Mutating a nanobody against a Novosphingobium DUF11 protein

The target is a DUF11 domain-containing protein from an unclassified Novosphingobium.

Target sequence: MLAAALSATKTSRVISDPVNGTTNPKMIPGATIEYCIAVSNAAGSAAATSVAVNDPLPANLTFDAGFGVKTNGSVVSGVCQADGTGVGDFTSNTVTGTIASVAASETKTLVFRASIN

Starting nanobody, numbered sequentially along the chain: QVQLVESGGGSVQAGGSLRLSCAASGNISSIKVMGWFRQGPGKEREGVASILRDPVLLYYTDSVKGRFTISQDNAKNTIYLQMNSLKPEDTAMYFCAGGNRRSIPVDDVDEYAYWGRGTQVTVSS

Computed backbone of the complex, before any changes:
């Protein structure tokens, strides 16, 4: 059995903005952005457990504490889901979380939201 | 090219702490992953802790979880390994490694392009 081989990508999407609401929202002050960090483990690899994610938040964003940090989520048909049951944290201006397990050929997610200042 | 220079090794008694540093210089932008490996007497080199630089992903081998912490200071192009609650079995030469791929190839030394010369850590009982 080969060791784990982990990779990660970070993507985002605009959820809403104060002018357009949820209809064709734009990256303007007050917009809500959802970020997804997808952690993948290569085919044929051993599972990786307790994988830590740290994502410092840029100064121009405000963390959405109401949404929180959701870990152990999934990707369905290439689309990141906010379905994780794990709970991360936001401390020292950094989003943190642990992904419990990433099996071979599996992808797990950490999802959070922030607003543009 | 990239140079990696480790520091902070030494001798401590069991239960003690050490902090290792690895300063990177040269073509820093090519480094996507960095980490610490160790090789104890009569053992193969093994991964200890690794950090993917963007997005930040941290990995630790099971024997050090809860005791060791990897971190980075991008302003200084340096990674650190804080080693607490040290045990005699942590005795090893510790190597800093860097790779060009955006992945953490746990224990796959061939996937790391850059290596430091190592720093010795000795933990006595």
């Amino acid at each position: 059995m080969l060791a784990a081989a982990l990779s990660a990508t970070k993507t985002s999407r605009v959820i809403s903005d104060p002018v357009n609401g949820t209809t064709n929202p734009k990256m303007i002050p007050g917009a809500t952005i959802e970020y997804c960090i997808a952690v993948s483990n290569a085919a044929g690899s051993a599972a990786a457990t307790s994988v830590a994610v740290n994502d410092p938040l840029p100064a121009n964003l405000t963390f959405d504490a109401g949404f929180g940090v959701k870990t152990n989520g999934s990707v369905v048909s290439g689309v990141c889901q906010a379905d994780g049951t794990g709970v991360g944290d936001f401390t020292s201006n950094t989003v943190t979380g642990t992904i419990a397990s990433v099996a071979a050929s599996e992808t797990k997610t950490l999802v959070f939201r922030a607003s543009i200042n | 090219q990239v140079q990696l220079v480790e520091s902070g090794g030494g001798s401590v008694q069991a239960g003690g702490s050490l902090r290792l540093s690895c300063a990177a210089s040269g073509n820093i932008s090519s480094i996507k992953v960095m980490g610490w490996f160790r090789q104890g007497p009569g053992k193969e080199r093994e991964g200890v802790a690794s950090i993917l630089r963007d997005p930040v992903l941290l990995y630790y081998t099971d024997s050090v979880k809860g005791r060791f912490t990897i971190s980075q200071d991008n302003a200084k192009n340096t990674i650190y390994l804080q080693m607490n609650s040290l045990k005699p079995e942590d005795t090893a030469m510790y190597f800093c490694a860097g790779g060009n791929r955006r992945s953490i190839p746990v224990d796959d030394v061939d996937e790391y392009a850059y290596w430091g010369r190592g720093t010795q850590v000795t933990v006595s009982s």

All structures and binding changes here are computed predictions, not measurements.

1. Is the Pro55Ile variant predicted to bind worse than the baseline, the best design so far? Yes, far worse. In the binder's CDR2 loop, Pro55 rests against the target's Ala8, Thr9, Lys10 and Ile37. With isoleucine, no reliable binding arrangement emerges. Proline's compact ring may both fit this patch and hold the loop in shape.

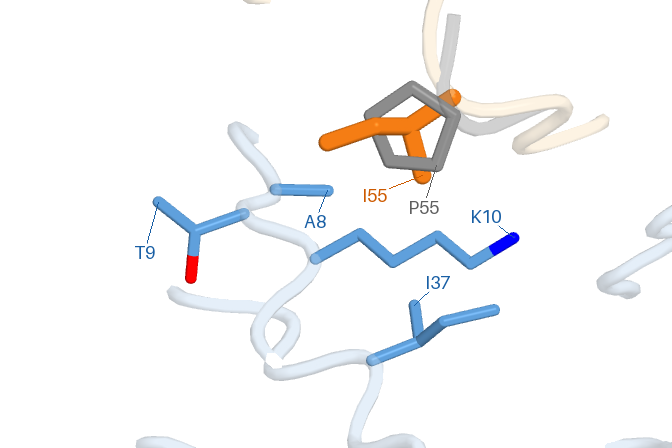
Pro55Ile beside target Ala8, Thr9, Lys10 and Ile37, with the old side chain gray, the new one orange and target residues blue. Throughout, dashed lines are the polar contacts of just the one model drawn; some don't hold up in repeat predictions, and the text doesn't count them.

2. Pro55Tyr: good idea or bad idea for binding? Bad idea, as predicted affinity falls steeply. Again the binder cannot be placed with confidence. A large aromatic side chain probably cannot reproduce proline's fit or its restraint on the backbone.

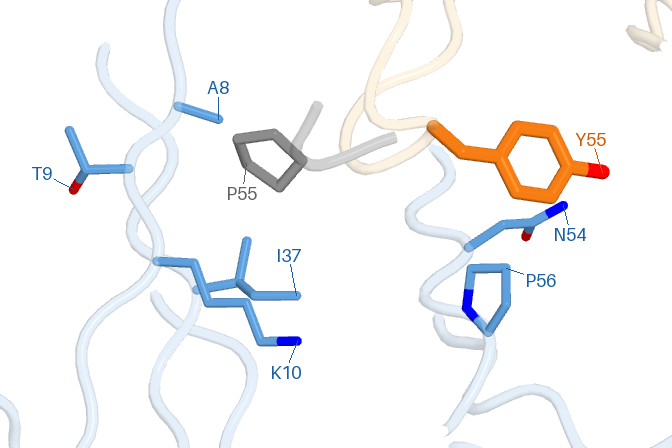
Pro55Tyr laid onto the baseline's pose, near target Ala8, Thr9, Lys10 and Ile37.

3. Should we expect Val106Ile to bind worse than the baseline? Yes, worse. Val106, in CDR3, packs against the target's Ala3 and Ala4 and forms a backbone hydrogen bond with Ala4. Isoleucine only grazes both and loses the bond, though the binder's Tyr59 gains contact with target Val51. The extra carbon may keep the two backbones apart.

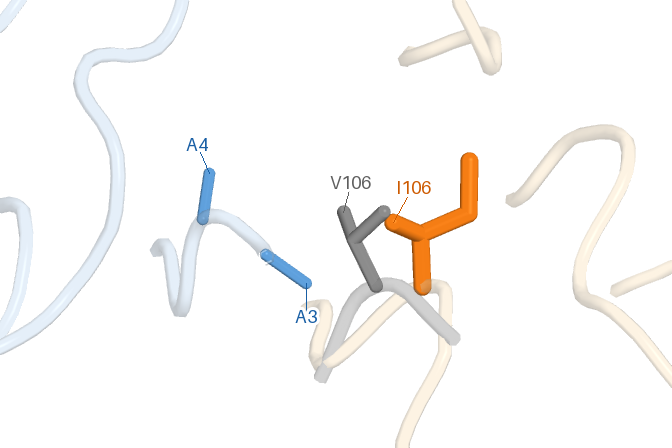
Val106Ile with target Ala3 and Ala4.

4. Is Arg102Lys worse for predicted binding than the baseline? No, it is better, and it becomes the new baseline. This CDR3 arginine only brushes the target's Leu6, Ser7 and Ala8, and lysine brushes Leu6 and Ser7. The positive charge stays on a slimmer side chain, but these faint contacts do not explain the gain.

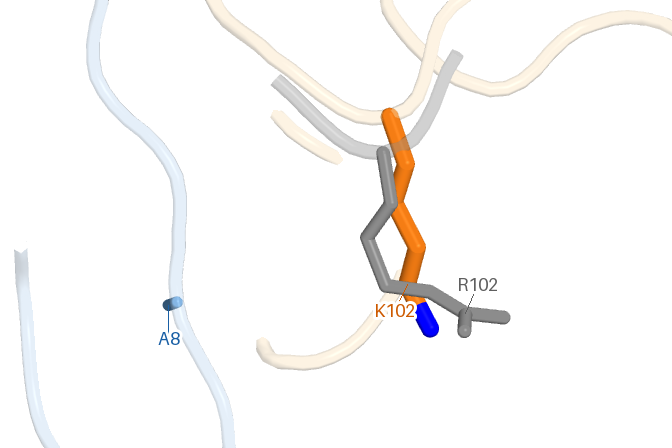
Arg102Lys near target Ala8.

5. Is Tyr59Leu a good or a bad idea? A bad one, since modelled binding drops. In this baseline, Tyr59 of CDR2 lightly touches the target's Leu6, Ala48 and Thr49. Leucine packs more firmly, on Leu6 and Val51, but the binder's framework residue Lys65 loses its hydrogen bond to the target's Thr49 backbone. The added hydrophobic contact apparently cannot replace what the aromatic ring provides.

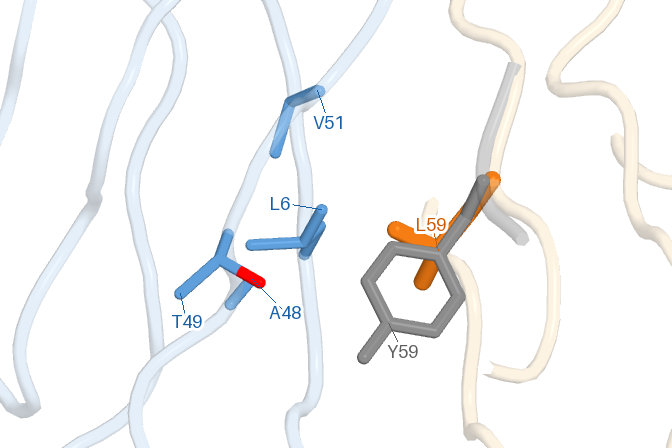
Tyr59Leu with target Leu6, Ala48, Thr49 and Val51.

6. Would Leu58Ile be expected to weaken binding? Yes, it falls below the baseline. Leu58, in CDR2, packs against the target's Ala52 and shares a backbone hydrogen bond with it. Isoleucine keeps both interactions, and the binder's Tyr59 gains packing on target Leu6. The contacts leave the loss unexplained, though branching next to the backbone may fit less well here.

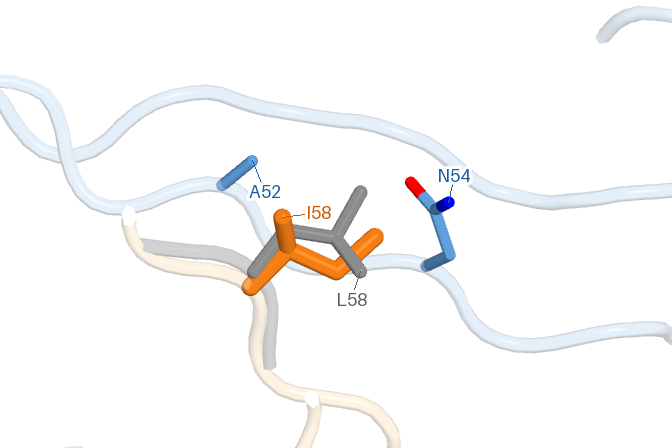
Leu58Ile with target Ala52 and Asn54.

7. Is the Leu58Ala variant predicted to bind worse than the baseline? Yes, it is worse. The backbone bond to the target's Ala52 survives, but the packing against that residue disappears, even as the binder's Tyr59 settles onto target Leu6 and Val51. A lone methyl group seems too short to cover this part of the strand.

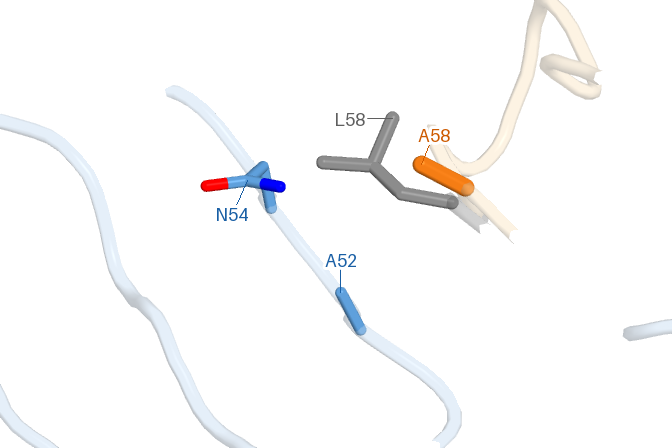
Leu58Ala with target Ala52 and Asn54.

8. Pro105Asn: good idea or bad idea? Good idea, as predicted affinity rises, and the mutation joins Arg102Lys in the baseline. Pro105 in CDR3 skims the target's Ala4, while asparagine skims Ala4 and Ala5. Elsewhere, the binder's Tyr59 now packs on target Leu6 and Val51, although that also happened with Leu58Ala. Removing the rigid ring may let CDR3 lie more comfortably along the target.

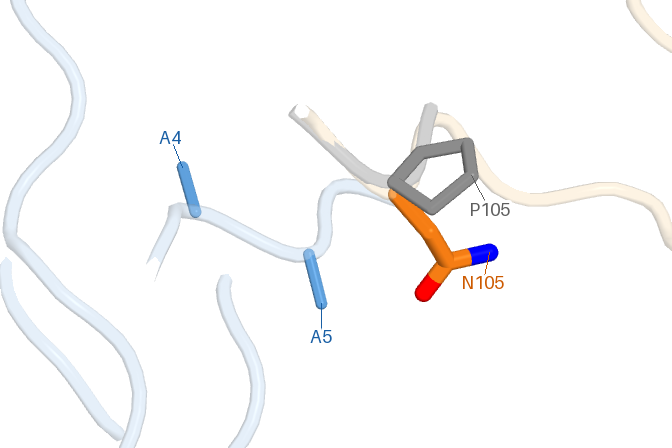
Pro105Asn with target Ala4 and Ala5.

9. Should we expect Leu58Arg to bind worse than the baseline? Yes, much worse. Arginine keeps leucine's interactions with the target's Ala52 and adds a hydrogen bond to target Asn54. The binder's Leu52 and Asn105 also gain packing, on target Ala8 and Ala5 respectively. However, binder Val106 loses its backbone bond to target Ala4, and binder Asp54 comes close to the target's Asp55. The lost bond and the repulsion between like charges plausibly outweigh the additions.

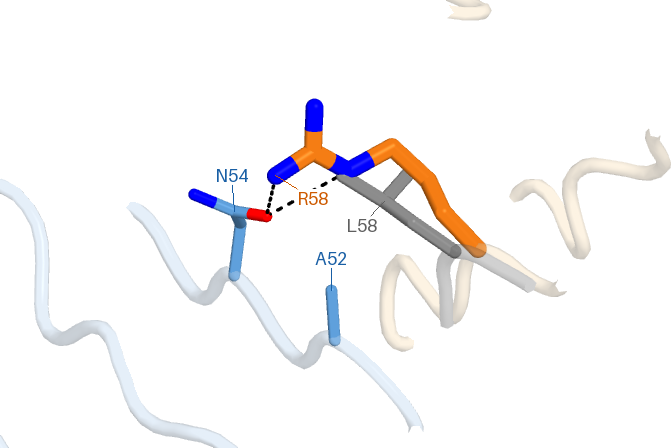
Leu58Arg with target Ala52 and Asn54.

10. Is Lys102Arg worse for predicted binding than the baseline? Yes, it is worse. Both side chains make only glancing contact with the target's Leu6, Ser7 and Ala8, so the contacts offer no reason. Still, this reversal agrees with trial 4: lysine is preferred with either proline or asparagine at binder position 105.

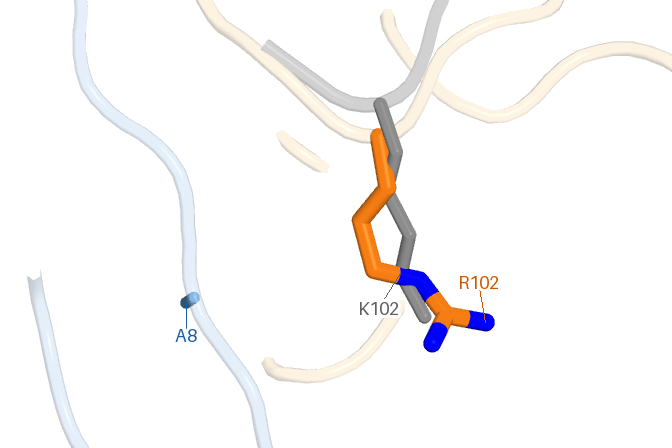
Lys102Arg near target Ala8.

11. Is Lys102Leu a good or a bad idea? A bad one, with a large drop in modelled binding. Leucine still brushes the target's Ser7 and Ala8 but no longer Leu6. The binder's Pro55 gains contact with target Lys10, while binder Asp54 again approaches target Asp55. A positive charge at 102 may help offset those acidic groups, which would explain why both lysine and arginine are tolerated better.

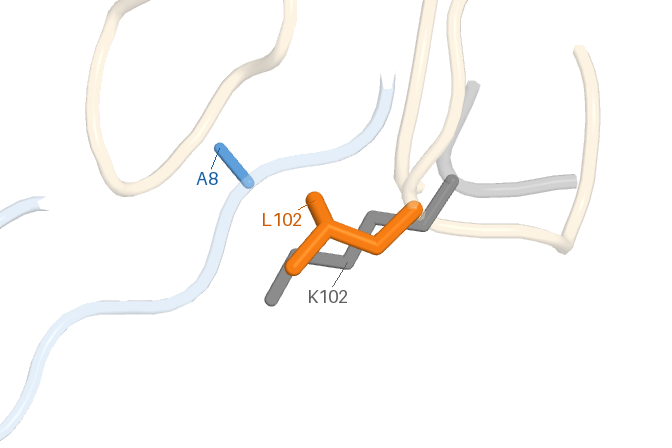
Lys102Leu near target Ala8.

12. Would Asp107Leu be expected to weaken binding? Yes, greatly. Asp107 in CDR3 only grazes the target's Ala3, and leucine finds no consistent contact at all. Its neighbor Val106 gains packing on target Leu6 but loses the backbone bond to Ala4. The aspartate may matter mainly by shaping the loop that presents Val106.

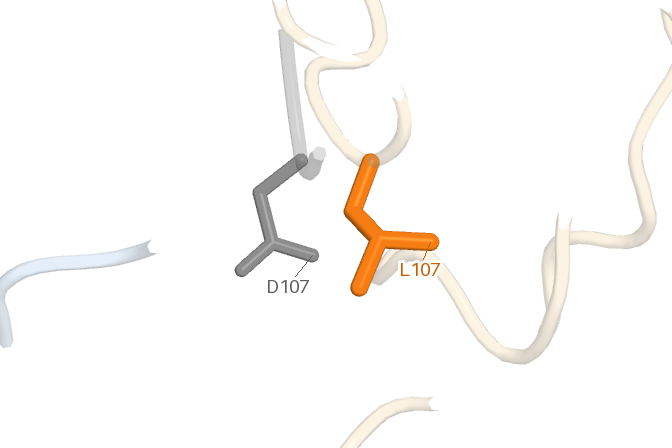
Asp107Leu, with the old binder laid onto the new pose and no target residue near enough to draw.

13. Is the Pro55Met variant predicted to bind worse than the baseline? Yes, far worse. Proline here packs on the target's Ala8, Thr9 and Ile37, whereas methionine lies against Thr9 and Lys10. The binder's Tyr59 also loses contact with target Val51. With branched, aromatic and flexible replacements all faring poorly, the site appears to need proline's particular shape.

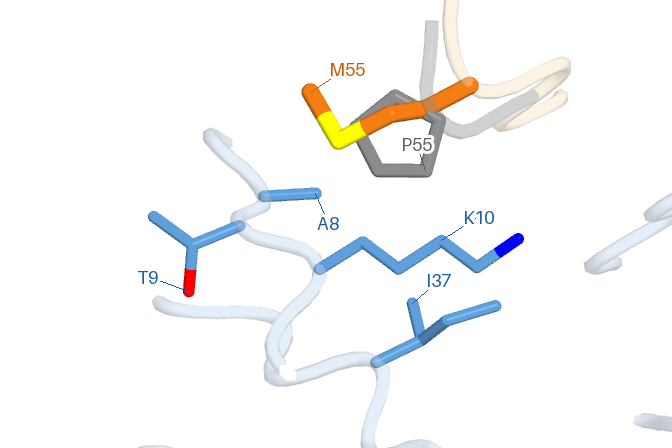
Pro55Met with target Ala8, Thr9, Lys10 and Ile37.

14. Leu57Trp: good idea or bad idea? Bad idea, because predicted binding falls sharply. Leu57 in CDR2 nestles among the target's Ala8, Val39, Val51 and Val53, a hydrophobic patch well suited to an aliphatic side chain. Tryptophan yields no trustworthy model of the complex, probably because its double ring is too bulky for that space.

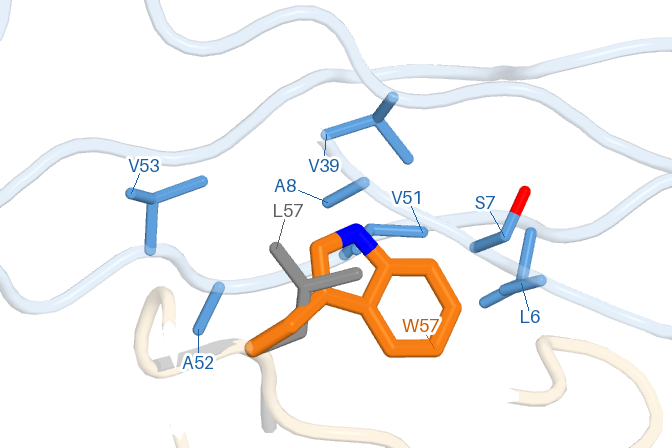
Leu57Trp laid onto the baseline's pose, near target Ala8, Val39, Val51 and Val53.

15. Should we expect Tyr59Thr to bind worse than the baseline? Yes, much worse. By now Tyr59 packs against the target's Leu6, Ala48 and Val51, while threonine just reaches Leu6. Taken with the milder loss from leucine, this suggests that the position needs a broad, largely nonpolar side chain.

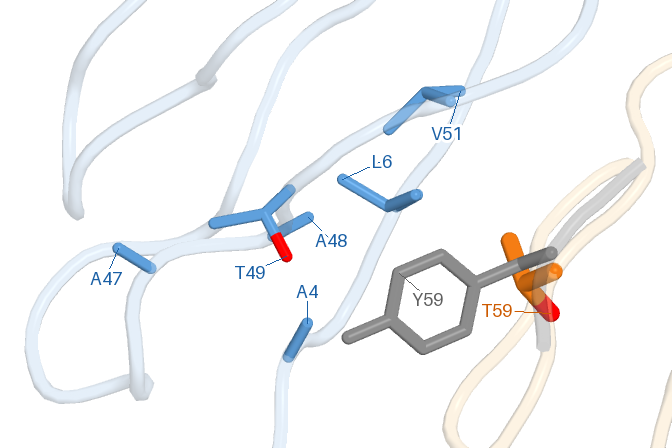
Tyr59Thr with target Leu6, Ala48, Thr49 and Val51.

16. Is Ser103Ala worse for predicted binding than the baseline? No, it is better, and it is kept. Ser103 in CDR3 hydrogen-bonds to the backbone of the target's Leu6, whereas alanine only lightly touches Leu6 and Ser7. The contacts do not account for the improvement. Perhaps that bond does not repay the cost of taking serine's hydroxyl out of water.

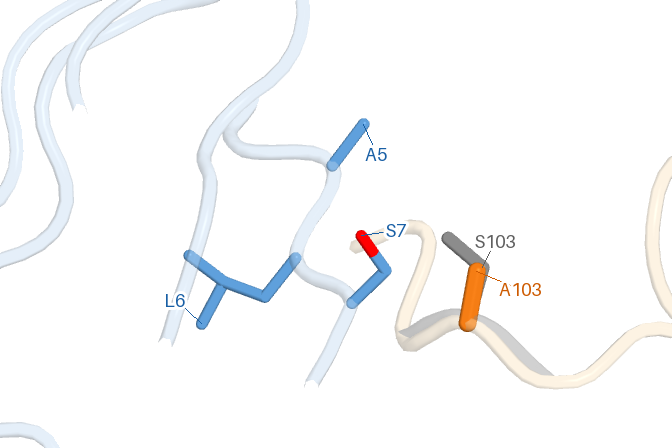
Ser103Ala with target Ala5, Leu6 and Ser7.

The best design overall carries Arg102Lys, Ser103Ala and Pro105Asn. It is predicted to bind far better than the starting nanobody, with a confidently modelled interface.

Final sequence: QVQLVESGGGSVQAGGSLRLSCAASGNISSIKVMGWFRQGPGKEREGVASILRDPVLLYYTDSVKGRFTISQDNAKNTIYLQMNSLKPEDTAMYFCAGGNRKAINVDDVDEYAYWGRGTQVTVSS

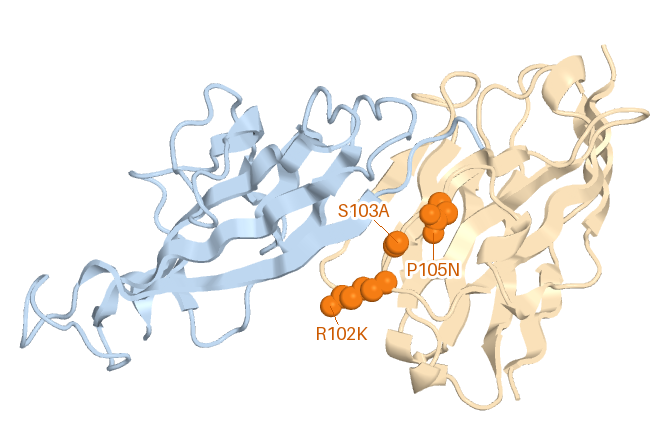
The final complex, with the target pale blue, the binder pale orange and the side chains that differ from the start as orange spheres.

What does this target want from a binder? The predictions favor backbone pairing on two sides of a small hydrophobic patch. In CDR2, Val56 and Leu58 bond to the backbone of the target's Asn54 and Ala52. In CDR3, Ile104 and Val106 do the same with target Leu6 and Ala4. The binder's Lys65 adds hydrogen bonds to target Thr49, though like Val56 and Ile104 it was never varied.

Among the binder side chains tried, the predictions favor compact proline at 55, medium-sized leucine at 57 and 58, aromatic tyrosine at 59 and small valine at 106. The gains come from CDR3 positions that make little direct contact, with lysine at 102, alanine at 103 and asparagine at 105, and aspartate is best left at 107. The models argue against extra bulk at 55, 57 or 106, shorter side chains at 58 or 59, and leucine in place of the charges at 102 or 107. They also suggest avoiding changes that break the backbone bond to target Ala4 or bring binder Asp54 near target Asp55, even when new contacts appear elsewhere.